# Nanobody side chains at a basic site on an HMA domain

An arginine on a β-strand, with lysines close by, marked the site studied here on an HMA domain-containing protein from an unclassified Spirochaetota bacterium. A neighbouring helix added leucines and further positive charges. All structures and binding outcomes below were computed, and none was measured in an experiment.

Target: MGHCSGCDGNCSGESCDTHSHGDCGGCEDITLTIKNFSQEAGRASLKMLSRFTAVKKSRLSGNKLLFKLASPSEITRIKSFLKDKGIQLV

Starting nanobody: QVQLVESGGGLVQAGGSLRLSCAASRRTDDILLMAWFRQAPGKEREFVAKIFTILDTTTYGDSVKGRFTISRDNAEYLVYLQMDSLKPEDTAVYYCAATPWHTWDFDEGDADYWGQGTQVTVSS

Here is the predicted structure of the unmutated complex.
Amino acid sequence: MGHCSGCDGNCSGESCDTHSHGDCGGCEDITLTIKNFSQEAGRASLKMLSRFTAVKKSRLSGNKLLFKLASPSEITRIKSFLKDKGIQLV
Amino acid sequence: QVQLVESGGGLVQAGGSLRLSCAASRRTDDILLMAWFRQAPGKEREFVAKIFTILDTTTYGDSVKGRFTISRDNAEYLVYLQMDSLKPEDTAVYYCAATPWHTWDFDEGDADYWGQGTQVTVSS
Repeated sequence: MGHCSGCDGNCSGESCDTHSHGDCGGCEDITLTIKNFSQEAGRASLKMLSRFTAVKKSRLSGNKLLFKLASPSEITRIKSFLKDKGIQLV
Repeated sequence: QVQLVESGGGLVQAGGSLRLSCAASRRTDDILLMAWFRQAPGKEREFVAKIFTILDTTTYGDSVKGRFTISRDNAEYLVYLQMDSLKPEDTAVYYCAATPWHTWDFDEGDADYWGQGTQVTVSS
């Protein structure tokens, strides 16, 4: 998994959000799929993500949780937190 | 895709009130931030107010704090801008804006959807 600032050639024009004030120098685009999706689970996931300062933006798209992550090392902690709170990830 | 339609604009005397509405066409679950901007003749577009749909947190531009209130109804299809103690300086076209992203650093460049605007004219 690559970083926006440390991306191996894939950062330019692909996964970085170039219109943001923080611009995506260290950002990575993350997609997680919520198993057995419900609106309640989706909204709860968004609230949980808002607690992580490394998550700069987040949204739902269908059963997918999308977010822009400034500290890629946090992904394991984020996934574990979501799972511990009952969010089923694929 | 979301279509936004503003309504409630018009002519009002200084000191009066107006309530603007912004209706989103569908998929309110996909919209996480809604906002109002305004543009007076010869001026740049100015942030007025925003509301985060999952936290119900609101933020206001300095020029309207204490006079304007942004809110949304229980159905989440409508966002309102209650404008009280109106001044001639509030005369502008008011635009509703929206994005499916939850983000703290929101500006007009982050908006994915825009309405066509509604005119507010405050006479002295």

Numbering runs sequentially along each chain, not by an antibody scheme. The nanobody began with L32 of CDR1 against target L46 and R59, T53 and I54 of CDR2 at the helix, and residues 100 to 103 of CDR3 along the strand. Every swap was made in the nanobody, and each variant was built from and compared with the best so far, called the working design.

Variant 1. With D29T and I54T in place, predicted binding was far weaker than for the working design. I54 had rested against target R43 and L46, whereas threonine only grazed R43, and the nanobody shifted. In CDR1, D29 had no stable contact, and T29 just brushed R43. Lost nonpolar surface at 54 was a plausible cause, although the swaps were not separated.

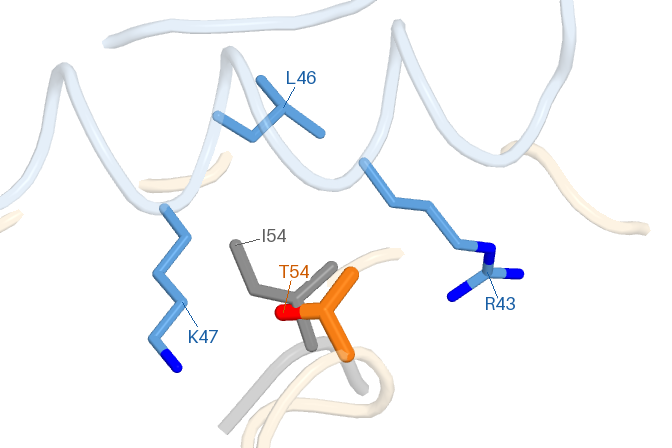
I54T beside target R43, L46 and K47, with the old side chain gray, the new one orange and target residues blue. Dashes in these pictures mark polar contacts in a single prediction; the description keeps to bonds found in a majority of the models.

Variant 2. Once I54Q was made, the nanobody was predicted to grip far more loosely. No reliable bound arrangement emerged. Glutamine probably brought a polar amide to a spot where isoleucine had covered target L46 and the hydrocarbon stem of R43.

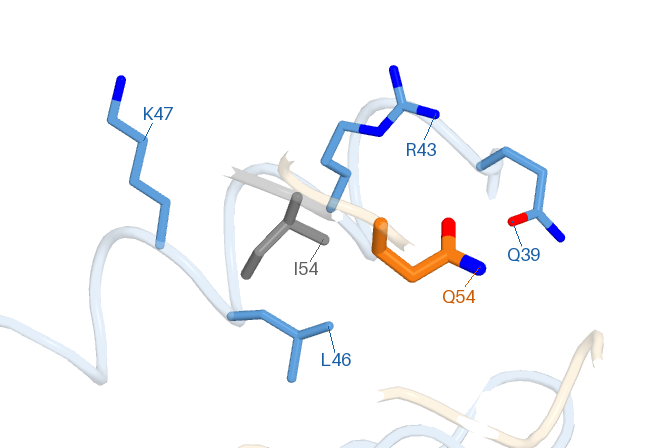
I54Q with target Q39, R43, L46 and K47.

Variant 3. The swap was T53N, and the modelled hold became looser. The backbone of T53 had hydrogen-bonded to target R43, but N53 kept no lasting contact and the nanobody moved. Asparagine has the same backbone atoms, so the effect was presumably indirect, perhaps through the shape of CDR2.

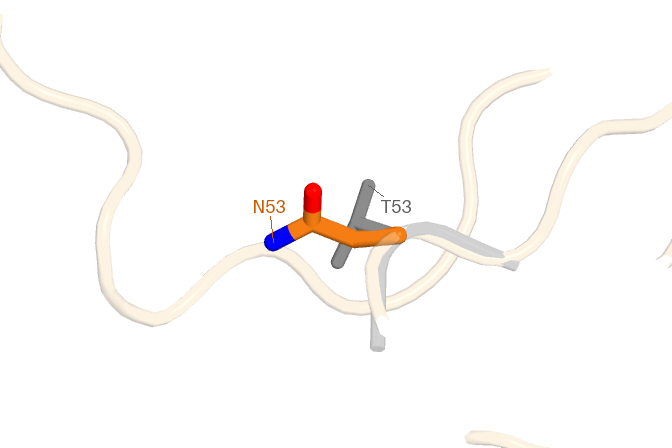
T53N, with the old nanobody overlaid on the new pose and no target residue near enough to draw.

Variant 4. With I54F and W101N together, computed binding was much weaker. The nanobody could not be placed with confidence. W101 in CDR3 had spread across target K57, S58, R59, L66 and K68, a surface that asparagine is too small to cover. Phenylalanine also changed the shape facing the helix, so either swap could have been responsible.

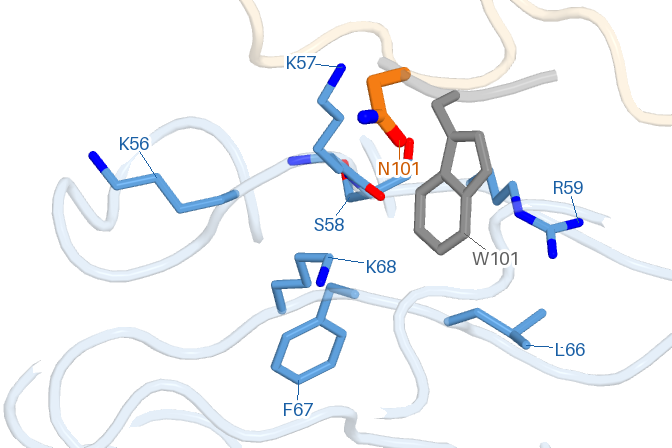
W101N with target K56 to R59 and L66 to K68.

Variant 5. After T53Y and W101T, the expected grip was far looser. The position of the complex was left uncertain. One swap put a bulky ring on the residue whose backbone had bonded to target R43, and the other removed the broad indole from the strand. Their effects could not be told apart here.

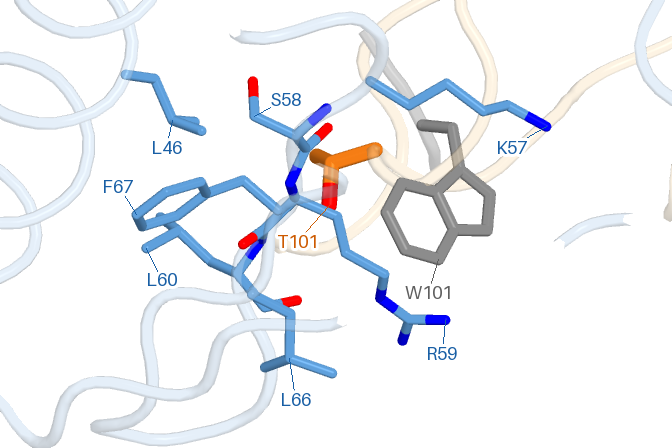
W101T overlaid on the earlier pose, near target L46, K57, R59 and L66.

Variant 6. The swap was I54S, and the predicted hold loosened greatly. No dependable pose was found. Small, polar serine probably left bare the patch on target R43 and L46 that isoleucine had covered.

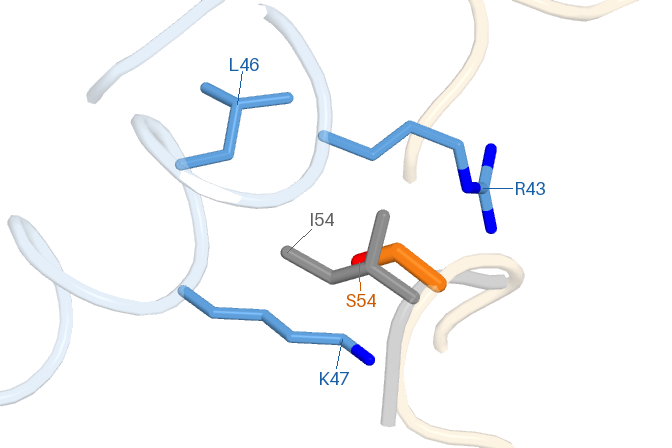
I54S overlaid on the earlier pose, with target R43, L46 and K47.

Variant 7. With I54Q and H102T in place, modelled binding was far weaker. The docking was again unresolved. H102 in CDR3 had shared a backbone-to-backbone hydrogen bond with target S58, which threonine could in principle also make. Since I54Q alone had caused a large drop, little could be concluded about H102T.

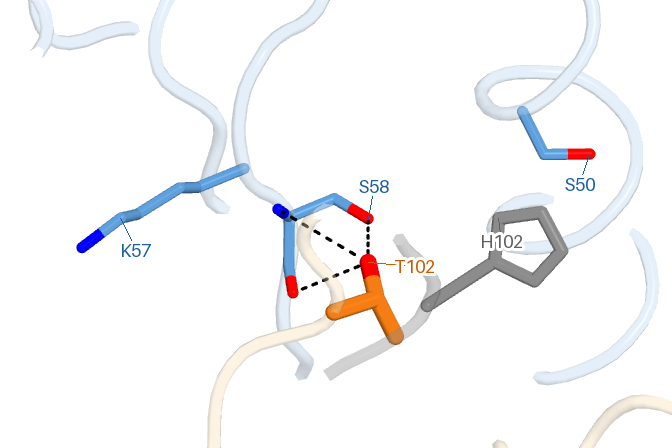
H102T with target S50, K57 and S58.

Variant 8. Once I54W was made, the computed grip was much looser. No convincing complex formed. Tryptophan offers ample nonpolar surface, so that property alone was evidently insufficient. Its rigid rings may not have fitted against target R43 and L46 as the compact isoleucine had.

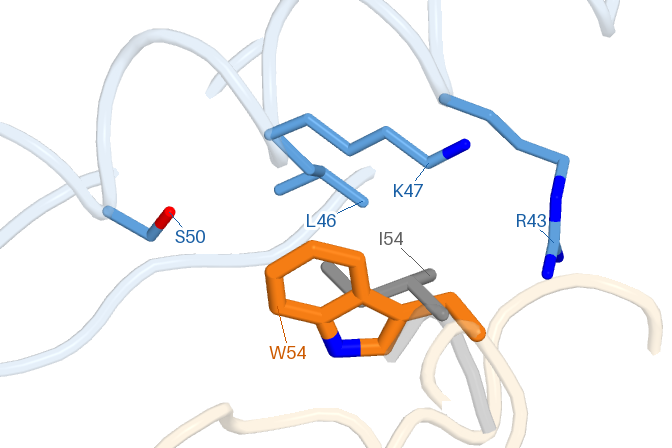
I54W overlaid on the earlier pose, with target R43, L46, K47 and S50.

Variant 9. The swap was W101L, and the expected hold became far looser. The nanobody had no well-defined placement. Leucine kept the position hydrophobic but lacked the wide, flat face of tryptophan, which probably suited the long side chains of target K57 and R59.

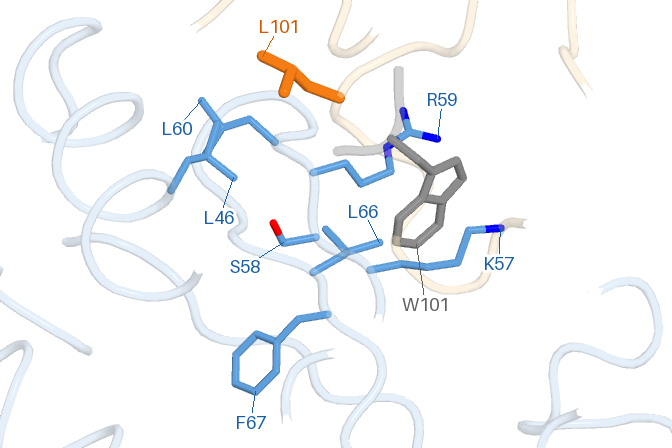
W101L overlaid on the earlier pose, near target L46, K57, R59 and L66.

Variant 10. With D30N and L32Q in CDR1, predicted binding was much weaker. No trustworthy pose remained. D30 had only skimmed target L60, while L32 had lain against L46 and R59. The pair removed a negative charge near a basic surface and made a nonpolar contact polar, and either might have mattered.

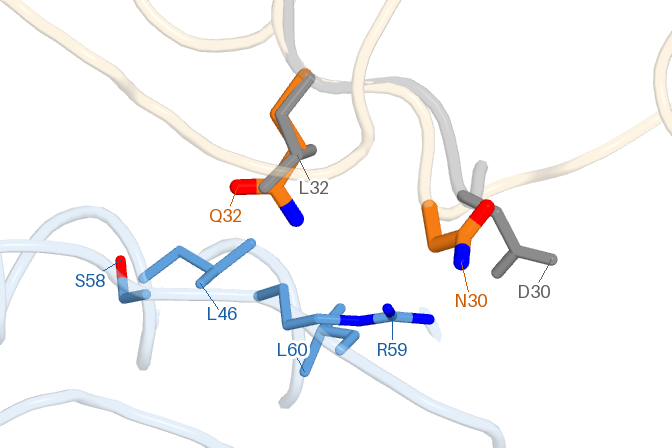
L32Q and D30N overlaid on the earlier pose, with target L46, S58, R59 and L60.

Variant 11. After I54Q and T103I, the modelled grip was far looser. The bound arrangement was uncertain. T103 in CDR3 had leaned on target K57, and whatever isoleucine offered there did not make up for glutamine at the helix. Its own effect stayed unknown.

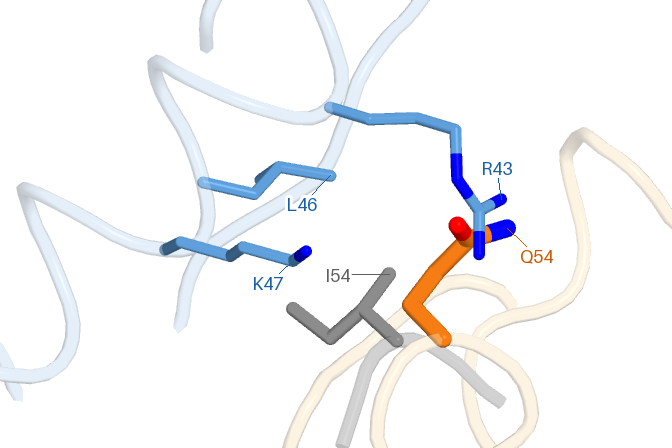
I54Q overlaid on the earlier pose, with target R43, L46 and K47.

Variant 12. The swaps were W101F and D110S, and the computed hold loosened sharply. The complex could not be reliably modelled. Phenylalanine kept an aromatic ring for the strand, though a smaller one, while serine removed a CDR3 charge that had lightly touched target K57. This suggested, without isolating the point, that not every aromatic would serve at 101.

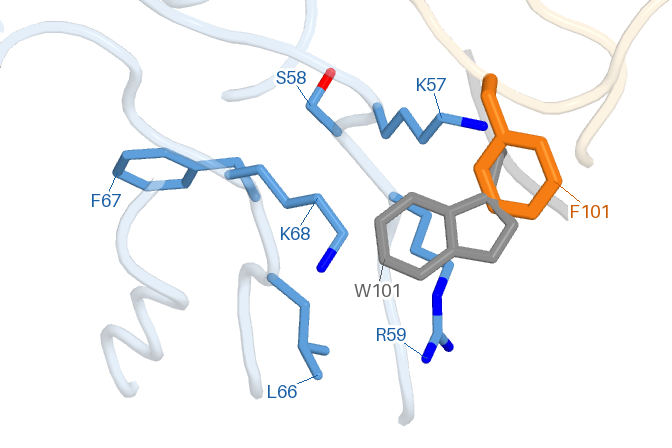
W101F with target K57 to R59 and L66 to K68.

Variant 13. With W101T alone, expected binding was far weaker. No credible pose was obtained. Threonine presumably could not reach from target K57 and R59 across to L66 as tryptophan had, and this swap was enough by itself to account for variant 5.

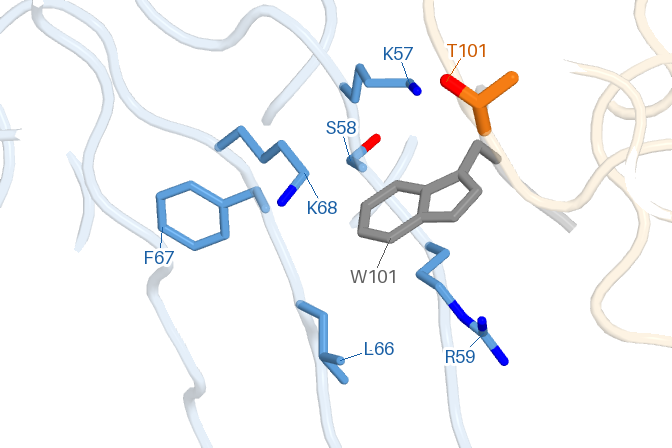
W101T overlaid on the earlier pose, with target K57 to R59 and L66 to K68.

Variant 14. Once I54L was made, the nanobody was predicted to grip more tightly. Leucine kept the contacts with target R43 and L46, reached K47, and hydrogen-bonded to R43 through its backbone. Elsewhere, nanobody W104 gained contact with target S50, and W101 lost contact with K68. Leucine matches isoleucine in size and nonpolar character but branches farther from the backbone, which apparently fitted the helix better. This variant replaced the starting sequence as the working design.

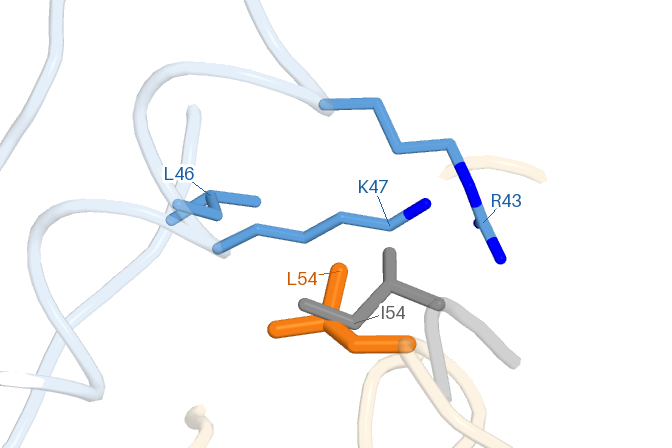
I54L with target R43, L46 and K47.

Variant 15. The swaps were W101L and G109R, and the modelled hold was far looser than for the new working design. No clear pose survived. Leucine again replaced the indole lying on target K57, S58, R59 and L66, a costly swap in variant 9. G109 in CDR3 had just grazed target S20, and arginine there added bulk and positive charge, with unknown effect.

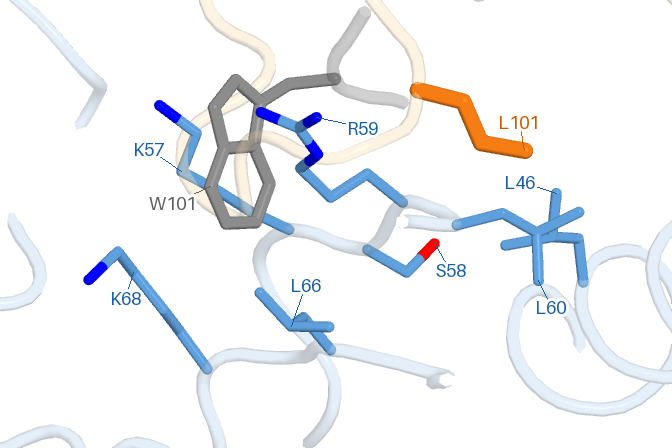
W101L overlaid on the earlier pose, near target L46, K57, R59, L66 and K68.

Variant 16. With T103D and W104R in place, predicted binding was stronger than for the working design. D103 kept threonine's contact with target K57 and added a salt bridge to it. W104 had rested on target S50 and K56 and hydrogen-bonded to the backbone of V55. R104 instead bonded to the backbones of S50, F52 and V55, and paired its own backbone with that of K56. Arginine probably suited this basic target because it could donate hydrogen bonds to backbone carbonyls where the helix ended. The pose shifted, bringing nanobody H102 against target S50 and breaking the bond from nanobody T53 to target R43. Both swaps were kept, and neither could be credited alone.

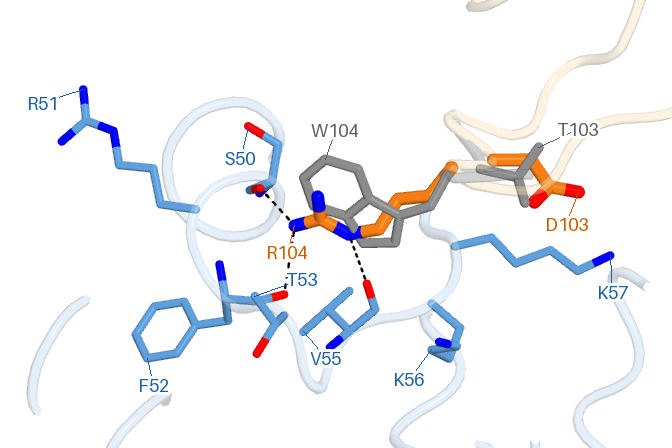
W104R and T103D, with the old nanobody overlaid on the new pose, near target S50, F52, V55, K56 and K57.

Variant 16 was the best design overall, carrying I54L, T103D and W104R. Its interface was modelled with confidence, and its predicted binding was far stronger than at the start.

Final nanobody: QVQLVESGGGLVQAGGSLRLSCAASRRTDDILLMAWFRQAPGKEREFVAKIFTLLDTTTYGDSVKGRFTISRDNAEYLVYLQMDSLKPEDTAVYYCAATPWHDRDFDEGDADYWGQGTQVTVSS

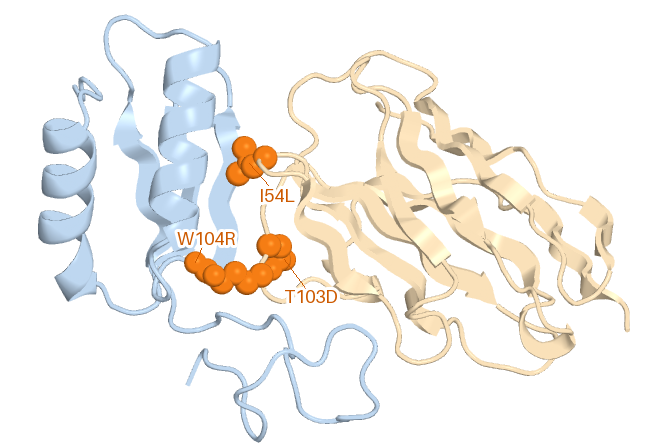
The final complex, with the target pale blue, the nanobody pale orange and the side chains that differ from the start as orange spheres.

The predictions favored two nonpolar anchors. One was a medium-sized aliphatic side chain at nanobody position 54, preferably leucine, against target L46 and K47, with its backbone bonded to R43. The other was tryptophan at 101, spread over target K57, S58, R59 and L66. Nanobody L32 touched both helix and strand, L55 rested on target K47, and P100 lay against R59.

Around these anchors, the favored design placed acids opposite the target's bases, with D103 at K57 and D30 at R59. It also engaged the target's backbone, through H102 at S58 and arginine at 104 along the end of the helix and the following loop, while D105 hydrogen-bonded to target S20. The predictions argued against polar or bulky aromatic residues at 54, smaller replacements at 101, asparagine at 53, and the combination of D30N with L32Q.